Reshaping a minibinder against a Streptococcus pseudopneumoniae membrane associated protein

The target is a membrane associated protein from Streptococcus pseudopneumoniae, or possibly one domain of it: MYKPPVFTGGYDLTDLHHLFGLHKITRDYASQTIPAIQAGVFILEEYKNNPMYNDIIERISLYSFIGDIFYSKITSCCILAKDLSKNTMKLDVIFFEDRNKRSAILGLRRDKSGVFKPVTLHFTSAKKYAKVRKTDVKEIKWL

The starting design is a minibinder of 64 residues: MEERFEELFEELRKIEGEKKPSPELAQKALEILFKAFSESEDGEAIVRVTLEDGTTLKIRISAR

Modelled complex:
Amino acid sequence: MYKPPVFTGGYDLTDLHHLFGLHKITRDYASQTIPAIQAGVFILEEYKNNPMYNDIIERISLYSFIGDIFYSKITSCCILAKDLSKNTMKLDVIFFEDRNKRSAILGLRRDKSGVFKPVTLHFTSAKKYAKVRKTDVKEIKWL
Amino acid sequence: MEERFEELFEELRKIEGEKKPSPELAQKALEILFKAFSESEDGEAIVRVTLEDGTTLKIRISAR
Repeated sequence: MYKPPVFTGGYDLTDLHHLFGLHKITRDYASQTIPAIQAGVFILEEYKNNPMYNDIIERISLYSFIGDIFYSKITSCCILAKDLSKNTMKLDVIFFEDRNKRSAILGLRRDKSGVFKPVTLHFTSAKKYAKVRKTDVKEIKWL
Repeated sequence: MEERFEELFEELRKIEGEKKPSPELAQKALEILFKAFSESEDGEAIVRVTLEDGTTLKIRISAR
């Protein structure tokens, strides 16, 4: 009986692995890390001495912000790349929410087909985008 | 599609509550997310965002 060697779920999950930056705390490839997460044997606390550990914890915990934006629709504007004077992360669209001294950030990048995909979730200083021109969002519709 | 993400976000909210992020909560969220997206096989979560000048953005939310 032929047993397929391809773990299709793992490839489908590489964008999520990248979004959280898991490659920054482990030497393993996504193809090894994803099955370990699914099997319950990938333990974040084992990386507590890694300098990126706290950043990764925050990124994972910030995933609900995607729901806040697109499901709960708590944001009324976004930032477009054309309005940034400095764009070292090469983000095409930024959604944000000010949370005291920090802002929750969802950064999107446009692919070759014209579709935007989340590529980063993180906190930054609330001052970083404070004076950047904002573009109003009129409607959010799930297709 | 929206209903599927609503269930996911509700589950995540149960573990986040009002507490600050912790390694334990992040571990649970990580496992919930990778399970949810590994079980989802039909369809992309596509959102259309319309900007003030009428321009539209097509955004893919899925883990794909």

The site has a helical part and a strand part. The binder's first helix lies against target Tyr63, Tyr71 and Trp142, while its second sets Leu30, Leu33, Phe34 and Phe37 into a hydrophobic surface around target Leu16, Phe20 and Ile37. The binder's two strands pair with the target through backbone hydrogen bonds, the first along target Lys138 to Leu143 and the second at target Phe116.

All structures and effects on binding described here are computed, so they are plausible estimates rather than measurements. Each mutant is made from the baseline, the best design so far, and compared with it. Substitutions always refer to the binder.

The first mutant is Arg60→Leu/Ala63→Gly. Arg60, on the second strand, forms a salt bridge with target Asp111 and rests on target Val115, while Ala63, in the tail, touches target Leu13. The pair is predicted to boost binding and becomes the baseline. Leu60 keeps the backbone bond to target Phe116 but now lies against target Gly10, Tyr11 and Lys117, and Gly63 makes a backbone hydrogen bond with that tyrosine. Nonpolar packing and a more flexible tail may together outweigh the lost salt bridge.

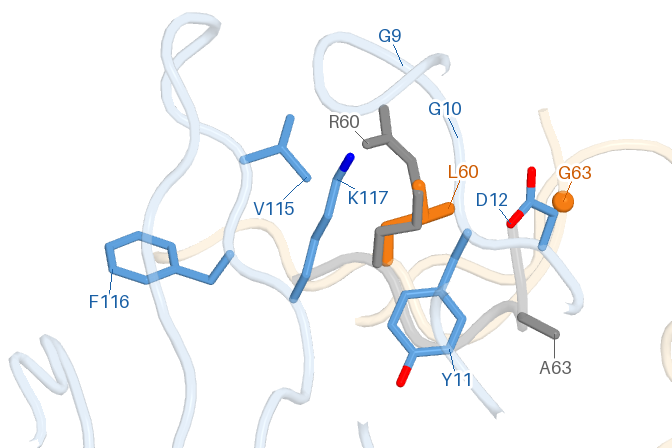
Arg60→Leu/Ala63→Gly near target Gly10, Tyr11, Val115 and Lys117, with old side chains gray, new ones orange and target residues blue. Each close-up shows one of several predicted models, with close polar atoms joined by dashes; the text goes by what most predictions agree on, which may be fewer bonds.

Ile15→Leu/Ala26→Phe alters both helices. Ile15 has no lasting contact with the target, whereas Ala26 sits against target Ile57 and Ile60. This mutant scores far below the baseline. Leu15 stays off the interface, and Phe26 adds target Ser61 to the alanine's partners, but binder Pro23 loses target Tyr53. The ring probably needs more room than this spot offers and lifts the start of the second helix.

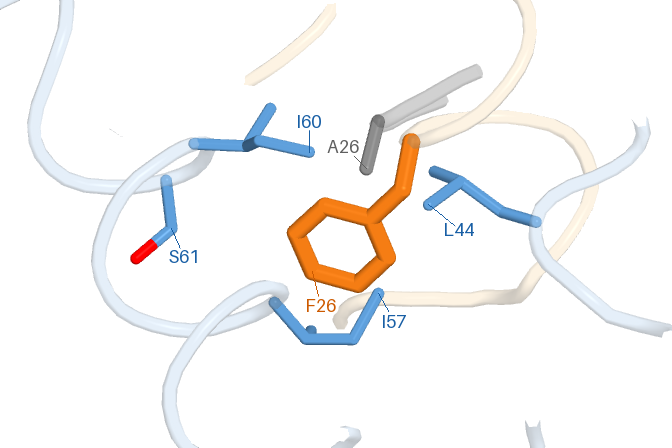
Ala26→Phe with target Leu44, Ile57, Ile60 and Ser61.

Ile46→Thr/Lys58→Glu changes a residue in each strand. Ile46 meets target Leu143 through both backbone and side chain, and Lys58 pairs its backbone with target Phe116. The predicted effect is strongly negative. The binder can no longer be placed reliably on the target, so there are no contacts from which to read a cause.

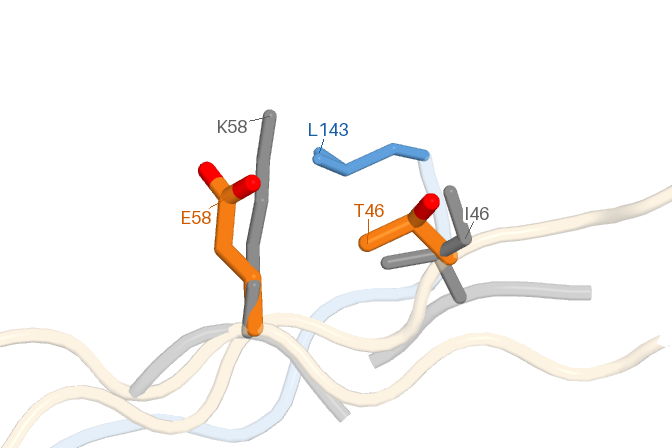
Ile46→Thr/Lys58→Glu, shown with target Leu143.

In Arg48→Lys/Ile59→Val, the old arginine touches target Leu143 and pairs its backbone with target Lys141, whose positive charge is close to its own. Ile59 nestles among target Phe70, Leu108 and Phe116. The substitutions are predicted to be harmless but bring no gain, and the baseline stays. Both new residues keep these partners, although Lys48 avoids the close approach of like charges. Such conservative changes seem to preserve the fit.

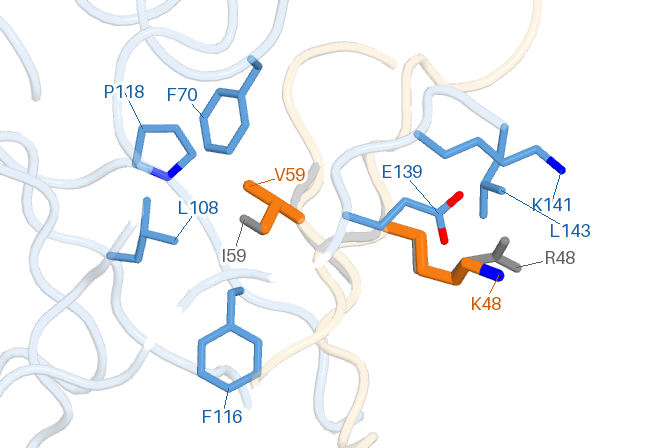
Arg48→Lys/Ile59→Val with target Phe70, Leu108, Phe116, Lys141 and Leu143.

Next comes Phe37→His/Leu60→Arg. Phe37 contacts target Tyr11, Leu16 and Tyr63, and Leu60 covers target Gly10, Tyr11 and Lys117. The result is a poorer predicted binder. His37 gains a hydrogen bond to target Tyr63 and Arg60 recovers the salt bridge to target Asp111, but neither packs against target Tyr11. The lost packing may be worth more than the new polar bonds.

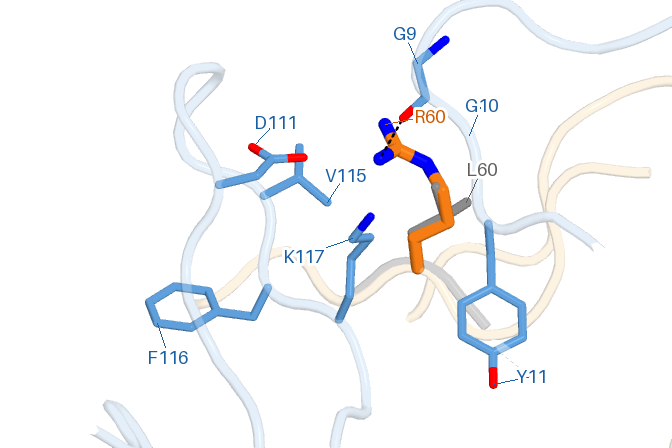
Leu60→Arg with target Gly10, Tyr11, Asp111, Val115 and Lys117.

Glu6→Met/Leu12→Trp works on the first helix, where Glu6 hydrogen bonds to target Tyr71 and Leu12 leans on target Tyr63. It is predicted to diminish binding. Met6 still touches target Tyr71 but lacks the hydrogen bond, while Trp12 spreads onto target Ser61 and Ser64, bonding to the latter. Distant contacts shift in both directions, with binder Phe37 losing target Tyr11, so the bulky indole may be nudging the whole binder.

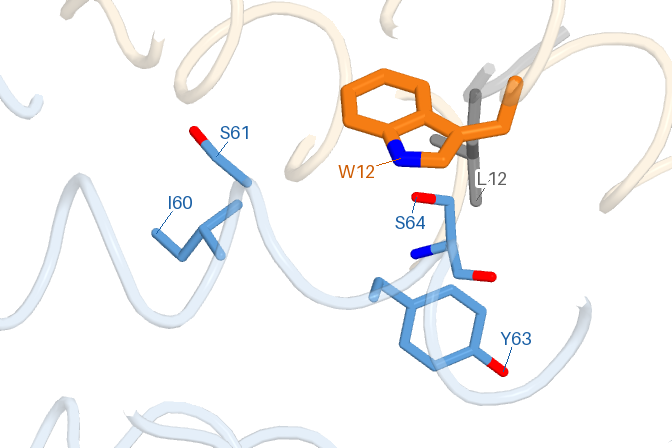
Leu12→Trp beside target Ile60, Ser61, Tyr63 and Ser64.

Phe37→Trp/Leu60→Thr returns to the binder side chains that lie on target Tyr11. This mutant scores below the baseline. Trp37 hydrogen bonds to target Tyr63 and Thr60 touches target Val115 and Lys117, but both leave target Tyr11, and binder Gly63 loses its backbone bond there too. Again, releasing that tyrosine is a plausible cost.

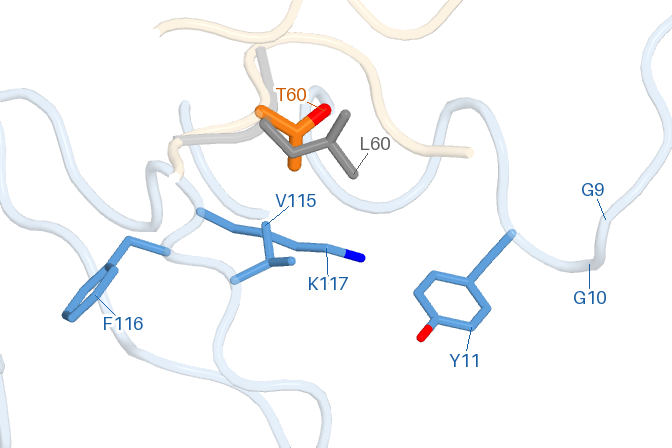
Leu60→Thr with target Gly10, Tyr11, Val115 and Lys117.

With Ala29→Ile/Val49→Ser, the old alanine only grazes target Ile60, while the valine points from the first strand into target Phe70, Phe95 and Val137. The pair is predicted to be very harmful. Ile29 reaches target Ile60 and Tyr63, and binder Leu33 loses that tyrosine. Ser49 trades the valine's partners for target Ile140 and a hydrogen bond to the backbone of target Glu139. A small polar group probably suits this hydrophobic cluster poorly, though crowding by Ile29 could contribute.

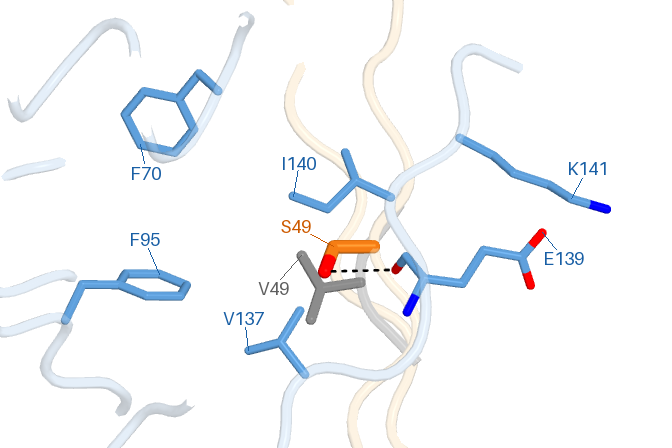
Val49→Ser with target Phe70, Phe95, Val137, Glu139 and Ile140.

The next mutant is Phe34→Ile/Ser62→Pro. Phe34 fills a pocket lined by target Leu13, Leu16, His17, Phe20, Ile34 and Ile37, and Ser62 brushes target Tyr11. The predicted effect is negative. The new isoleucine picks up target Gln38 but misses target Leu13 and His17, and the backbone of Pro62 bonds to target Tyr71. The smaller side chain may underfill the pocket, or proline may constrain the tail.

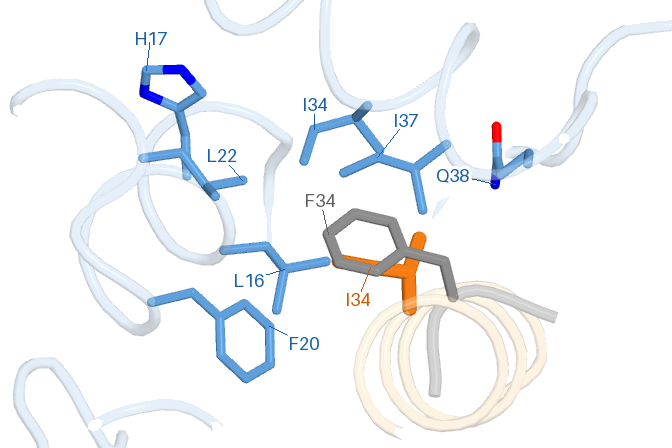
Phe34→Ile among target Leu16, His17, Phe20, Ile34, Ile37 and Gln38.

Glu2→Lys/Glu6→Lys reverses two charges near the binder's N terminus. In the baseline, Glu2 has no persistent partner and Glu6 hydrogen bonds to target Tyr71. The mutant is a better predicted binder, and both lysines are carried forward. Each makes a hydrogen bond involving backbone with target Tyr71; Lys6 also lies along that ring, and Lys2 along target Trp142. Lysine's long, positively tipped chain may suit these aromatic surfaces, although the shift in overall charge could matter as well.

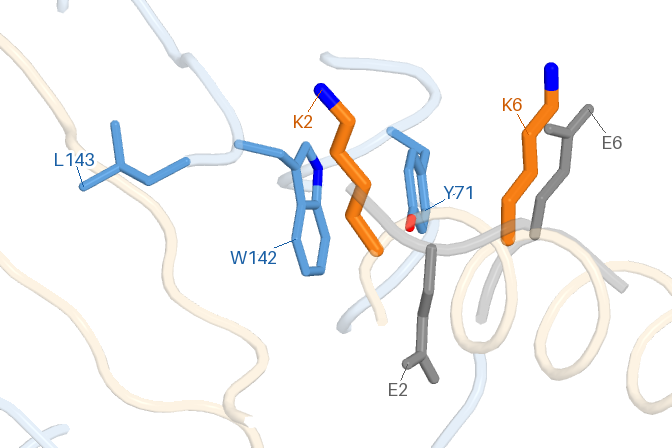
Glu2→Lys/Glu6→Lys with target Tyr71, Trp142 and Leu143.

Leu33→Ile/Phe37→His changes adjacent turns of the second helix. Leu33 touches target Phe20 and Tyr63, and Phe37 touches target Tyr11, Leu16 and Tyr63. This combination scores above the baseline and replaces it. Ile33 adds target Leu16, and His37 hydrogen bonds to target Tyr63 while keeping all the phenylalanine's partners. Binder Glu10 also gains a hydrogen bond to target Tyr71. When paired earlier with Arg60, histidine did not hold target Tyr11, so its value may depend on adding a polar bond without giving up packing.

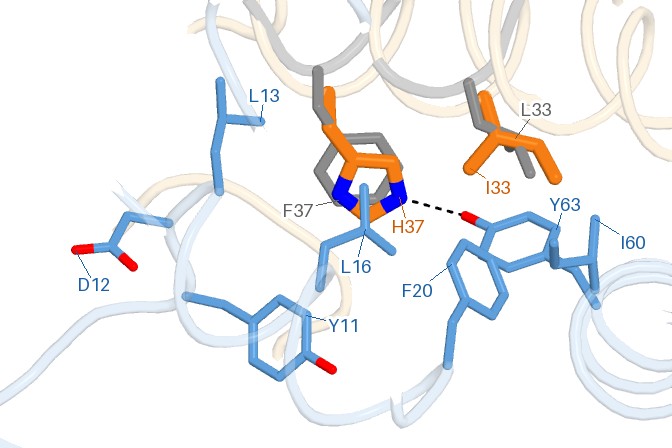
Leu33→Ile/Phe37→His with target Tyr11, Leu16, Phe20 and Tyr63.

Arg48→Lys/Lys58→Leu replaces residues whose backbones pair with target Lys141 and Phe116, respectively. Predicted binding is essentially unchanged, and neither substitution is kept. Both backbone bonds persist, as expected for interactions that need no particular side chain. New contacts from binder Ile46 and Leu60 to target Phe7 bring no evident benefit.

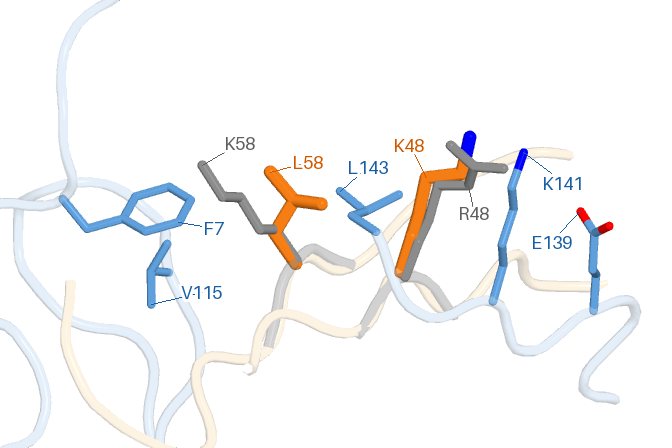
Arg48→Lys/Lys58→Leu with target Phe7, Val115, Lys141 and Leu143.

In Phe5→Met/Arg48→Lys, the phenylalanine rests on target Trp142 and the arginine lies by target Lys141 and Leu143. The change is predicted to diminish binding. Met5 touches target Trp142 and Tyr71, but binder Glu10 loses its bond to that tyrosine and binder Val49 leaves target Phe95. Since Lys48 has appeared in two neutral mutants, losing the aromatic ring at position 5 is the likelier cause.

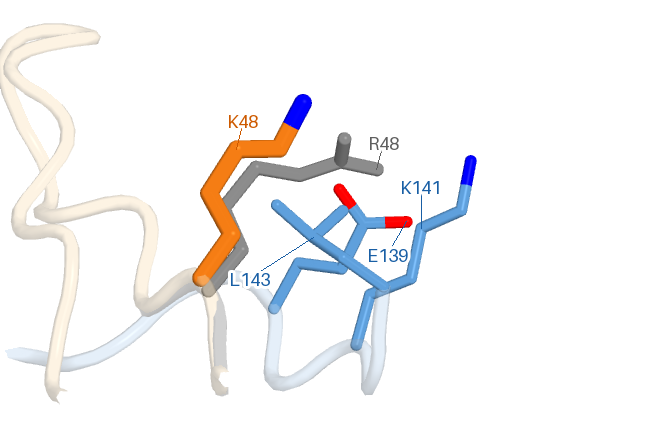
Arg48→Lys beside target Glu139, Lys141 and Leu143.

Lys6→Leu/Ala45→Met exchanges a lysine lying on target Tyr71 and a loop alanine that just reaches target Trp142. It scores below the baseline. Leu6 stays on the tyrosine and Met45 settles against the tryptophan, yet the hydrogen bond from binder Glu10 disappears, as does the contact of binder Phe9 with target Trp142. Lys6 may help position Glu10, or the methionine may displace Phe9.

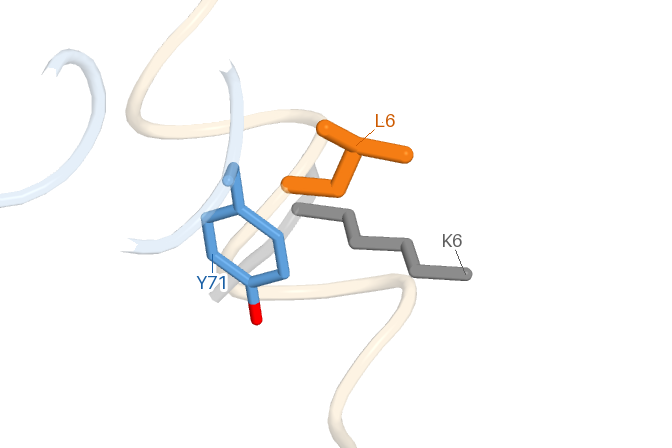
Lys6→Leu beside target Tyr71.

Glu31→Asp/Ser62→Ala involves a glutamate that skims target Ile37, Gly40 and Phe42 and a serine at the edge of target Tyr11. The predicted effect is neutral, so the baseline stands. Asp31 and Ala62 make only glancing contact with target Ile37 and Tyr11, respectively, which suggests that neither side chain bears much of the interface.

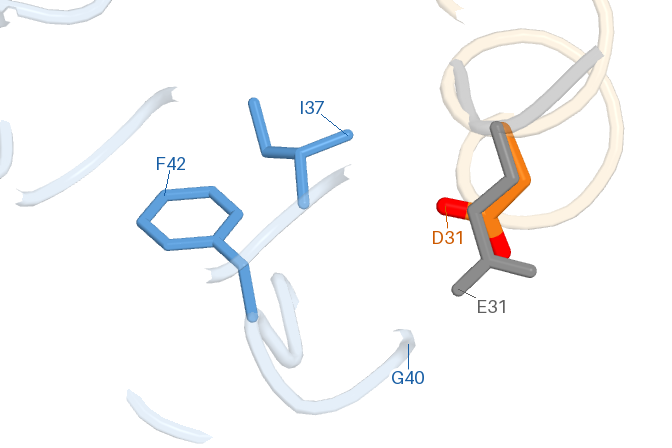
Glu31→Asp with target Ile37, Gly40 and Phe42.

Ile59→Gln/Leu60→Phe alters both faces of the second strand. Ile59 points toward target Phe70, Leu108 and Phe116, and Leu60 toward target Gly10, Tyr11 and Lys117. The pair is predicted to be harmful. Gln59 keeps the same neighbors but puts a polar amide among them, which is probably costly. Phe60 lies on target Gly9, Gly10 and Val115 and, like arginine and threonine here, misses target Tyr11.

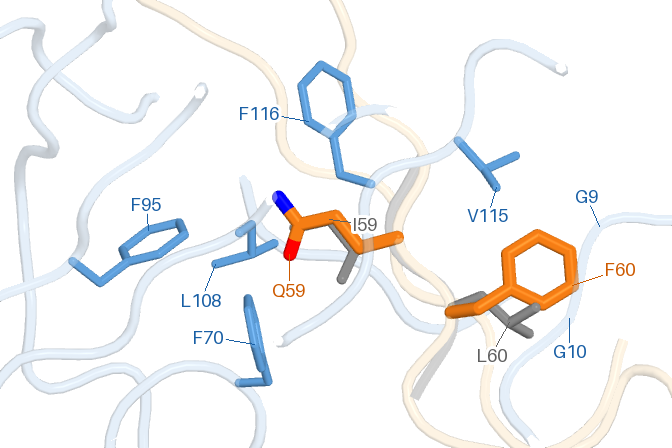
Ile59→Gln/Leu60→Phe with target Gly9, Gly10, Phe70, Leu108, Val115 and Phe116.

For Leu12→Ala/Arg48→Leu, the old leucine contacts target Tyr63 and Ser64, and the arginine sits near the like charge of target Lys141. The mutant is a poorer predicted binder. Leu48 removes that charge pairing and keeps the backbone bond, but Ala12 hardly reaches the target, and binder His37 no longer packs against target Tyr63. Thinner cover around this tyrosine is a reasonable explanation.

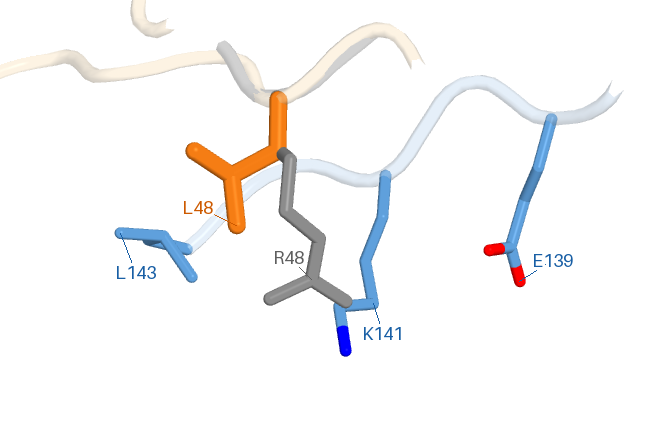
Arg48→Leu beside target Glu139, Lys141 and Leu143.

Leu12→Tyr/Gly63→Glu replaces the same leucine, on target Tyr63 and Ser64, along with the glycine that bonds to target Tyr11. It is predicted to diminish binding sharply. Glu63 retains the backbone bond, and Tyr12 hydrogen bonds to the backbone of target Ile60 and Ser61. However, binder Phe9, His37 and Val49 lose packing against target Tyr71, Tyr63 and Phe95, respectively. As with tryptophan, a large ring at position 12 may unseat the binder, though losing glycine's flexibility could also count.

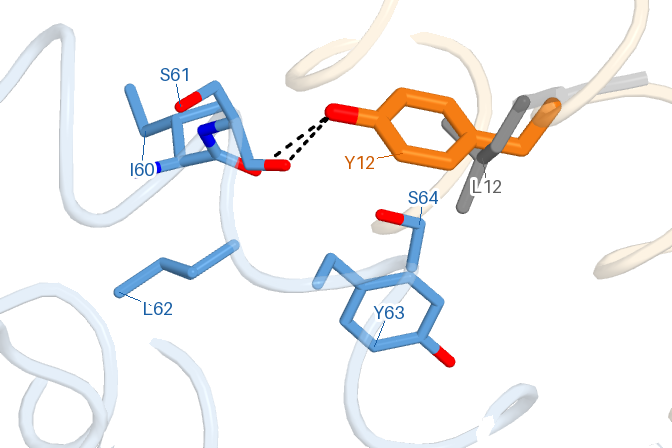
Leu12→Tyr beside target Ile60, Ser61, Tyr63 and Ser64.

The best design overall carries Glu2→Lys/Glu6→Lys/Leu33→Ile/Phe37→His/Arg60→Leu/Ala63→Gly. It is a far better predicted binder than the start, and its interface is modelled with confidence.

Its sequence is: MKERFKELFEELRKIEGEKKPSPELAQKALEIIFKAHSESEDGEAIVRVTLEDGTTLKILISGR

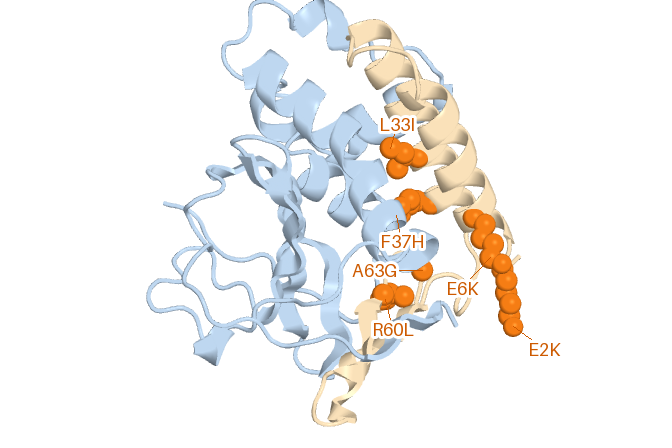
The final complex, with the target pale blue, the binder pale orange and side chains that differ from the start as orange spheres.

Because the substitutions come in pairs, the preference at any single position is an inference. On the binder's helices, the predictions favor aromatic Phe5 on target Trp142, Phe34 in the pocket around target Leu16 and Phe20, a medium-sized Leu12 and a small Ala26. Binder Phe9 and Leu30 pack extensively but are untested. Ile33 with His37 combines nonpolar packing with a hydrogen bond to target Tyr63, and lysines at binder positions 2 and 6 are jointly preferred to glutamates.

On the binder's strands, the predictions favor intact backbone pairing, hydrophobic residues at positions 49 and 59 facing target Phe70, and Leu60 with Gly63 holding target Tyr11. Conservative changes at binder positions 31, 48, 59 and 62 appear tolerated. The things to avoid are large rings at binder positions 12 and 26, alanine at 12, polar groups at 49 and 59, Thr46 together with Glu58, and new hydrogen bonds or salt bridges that come at the expense of existing packing.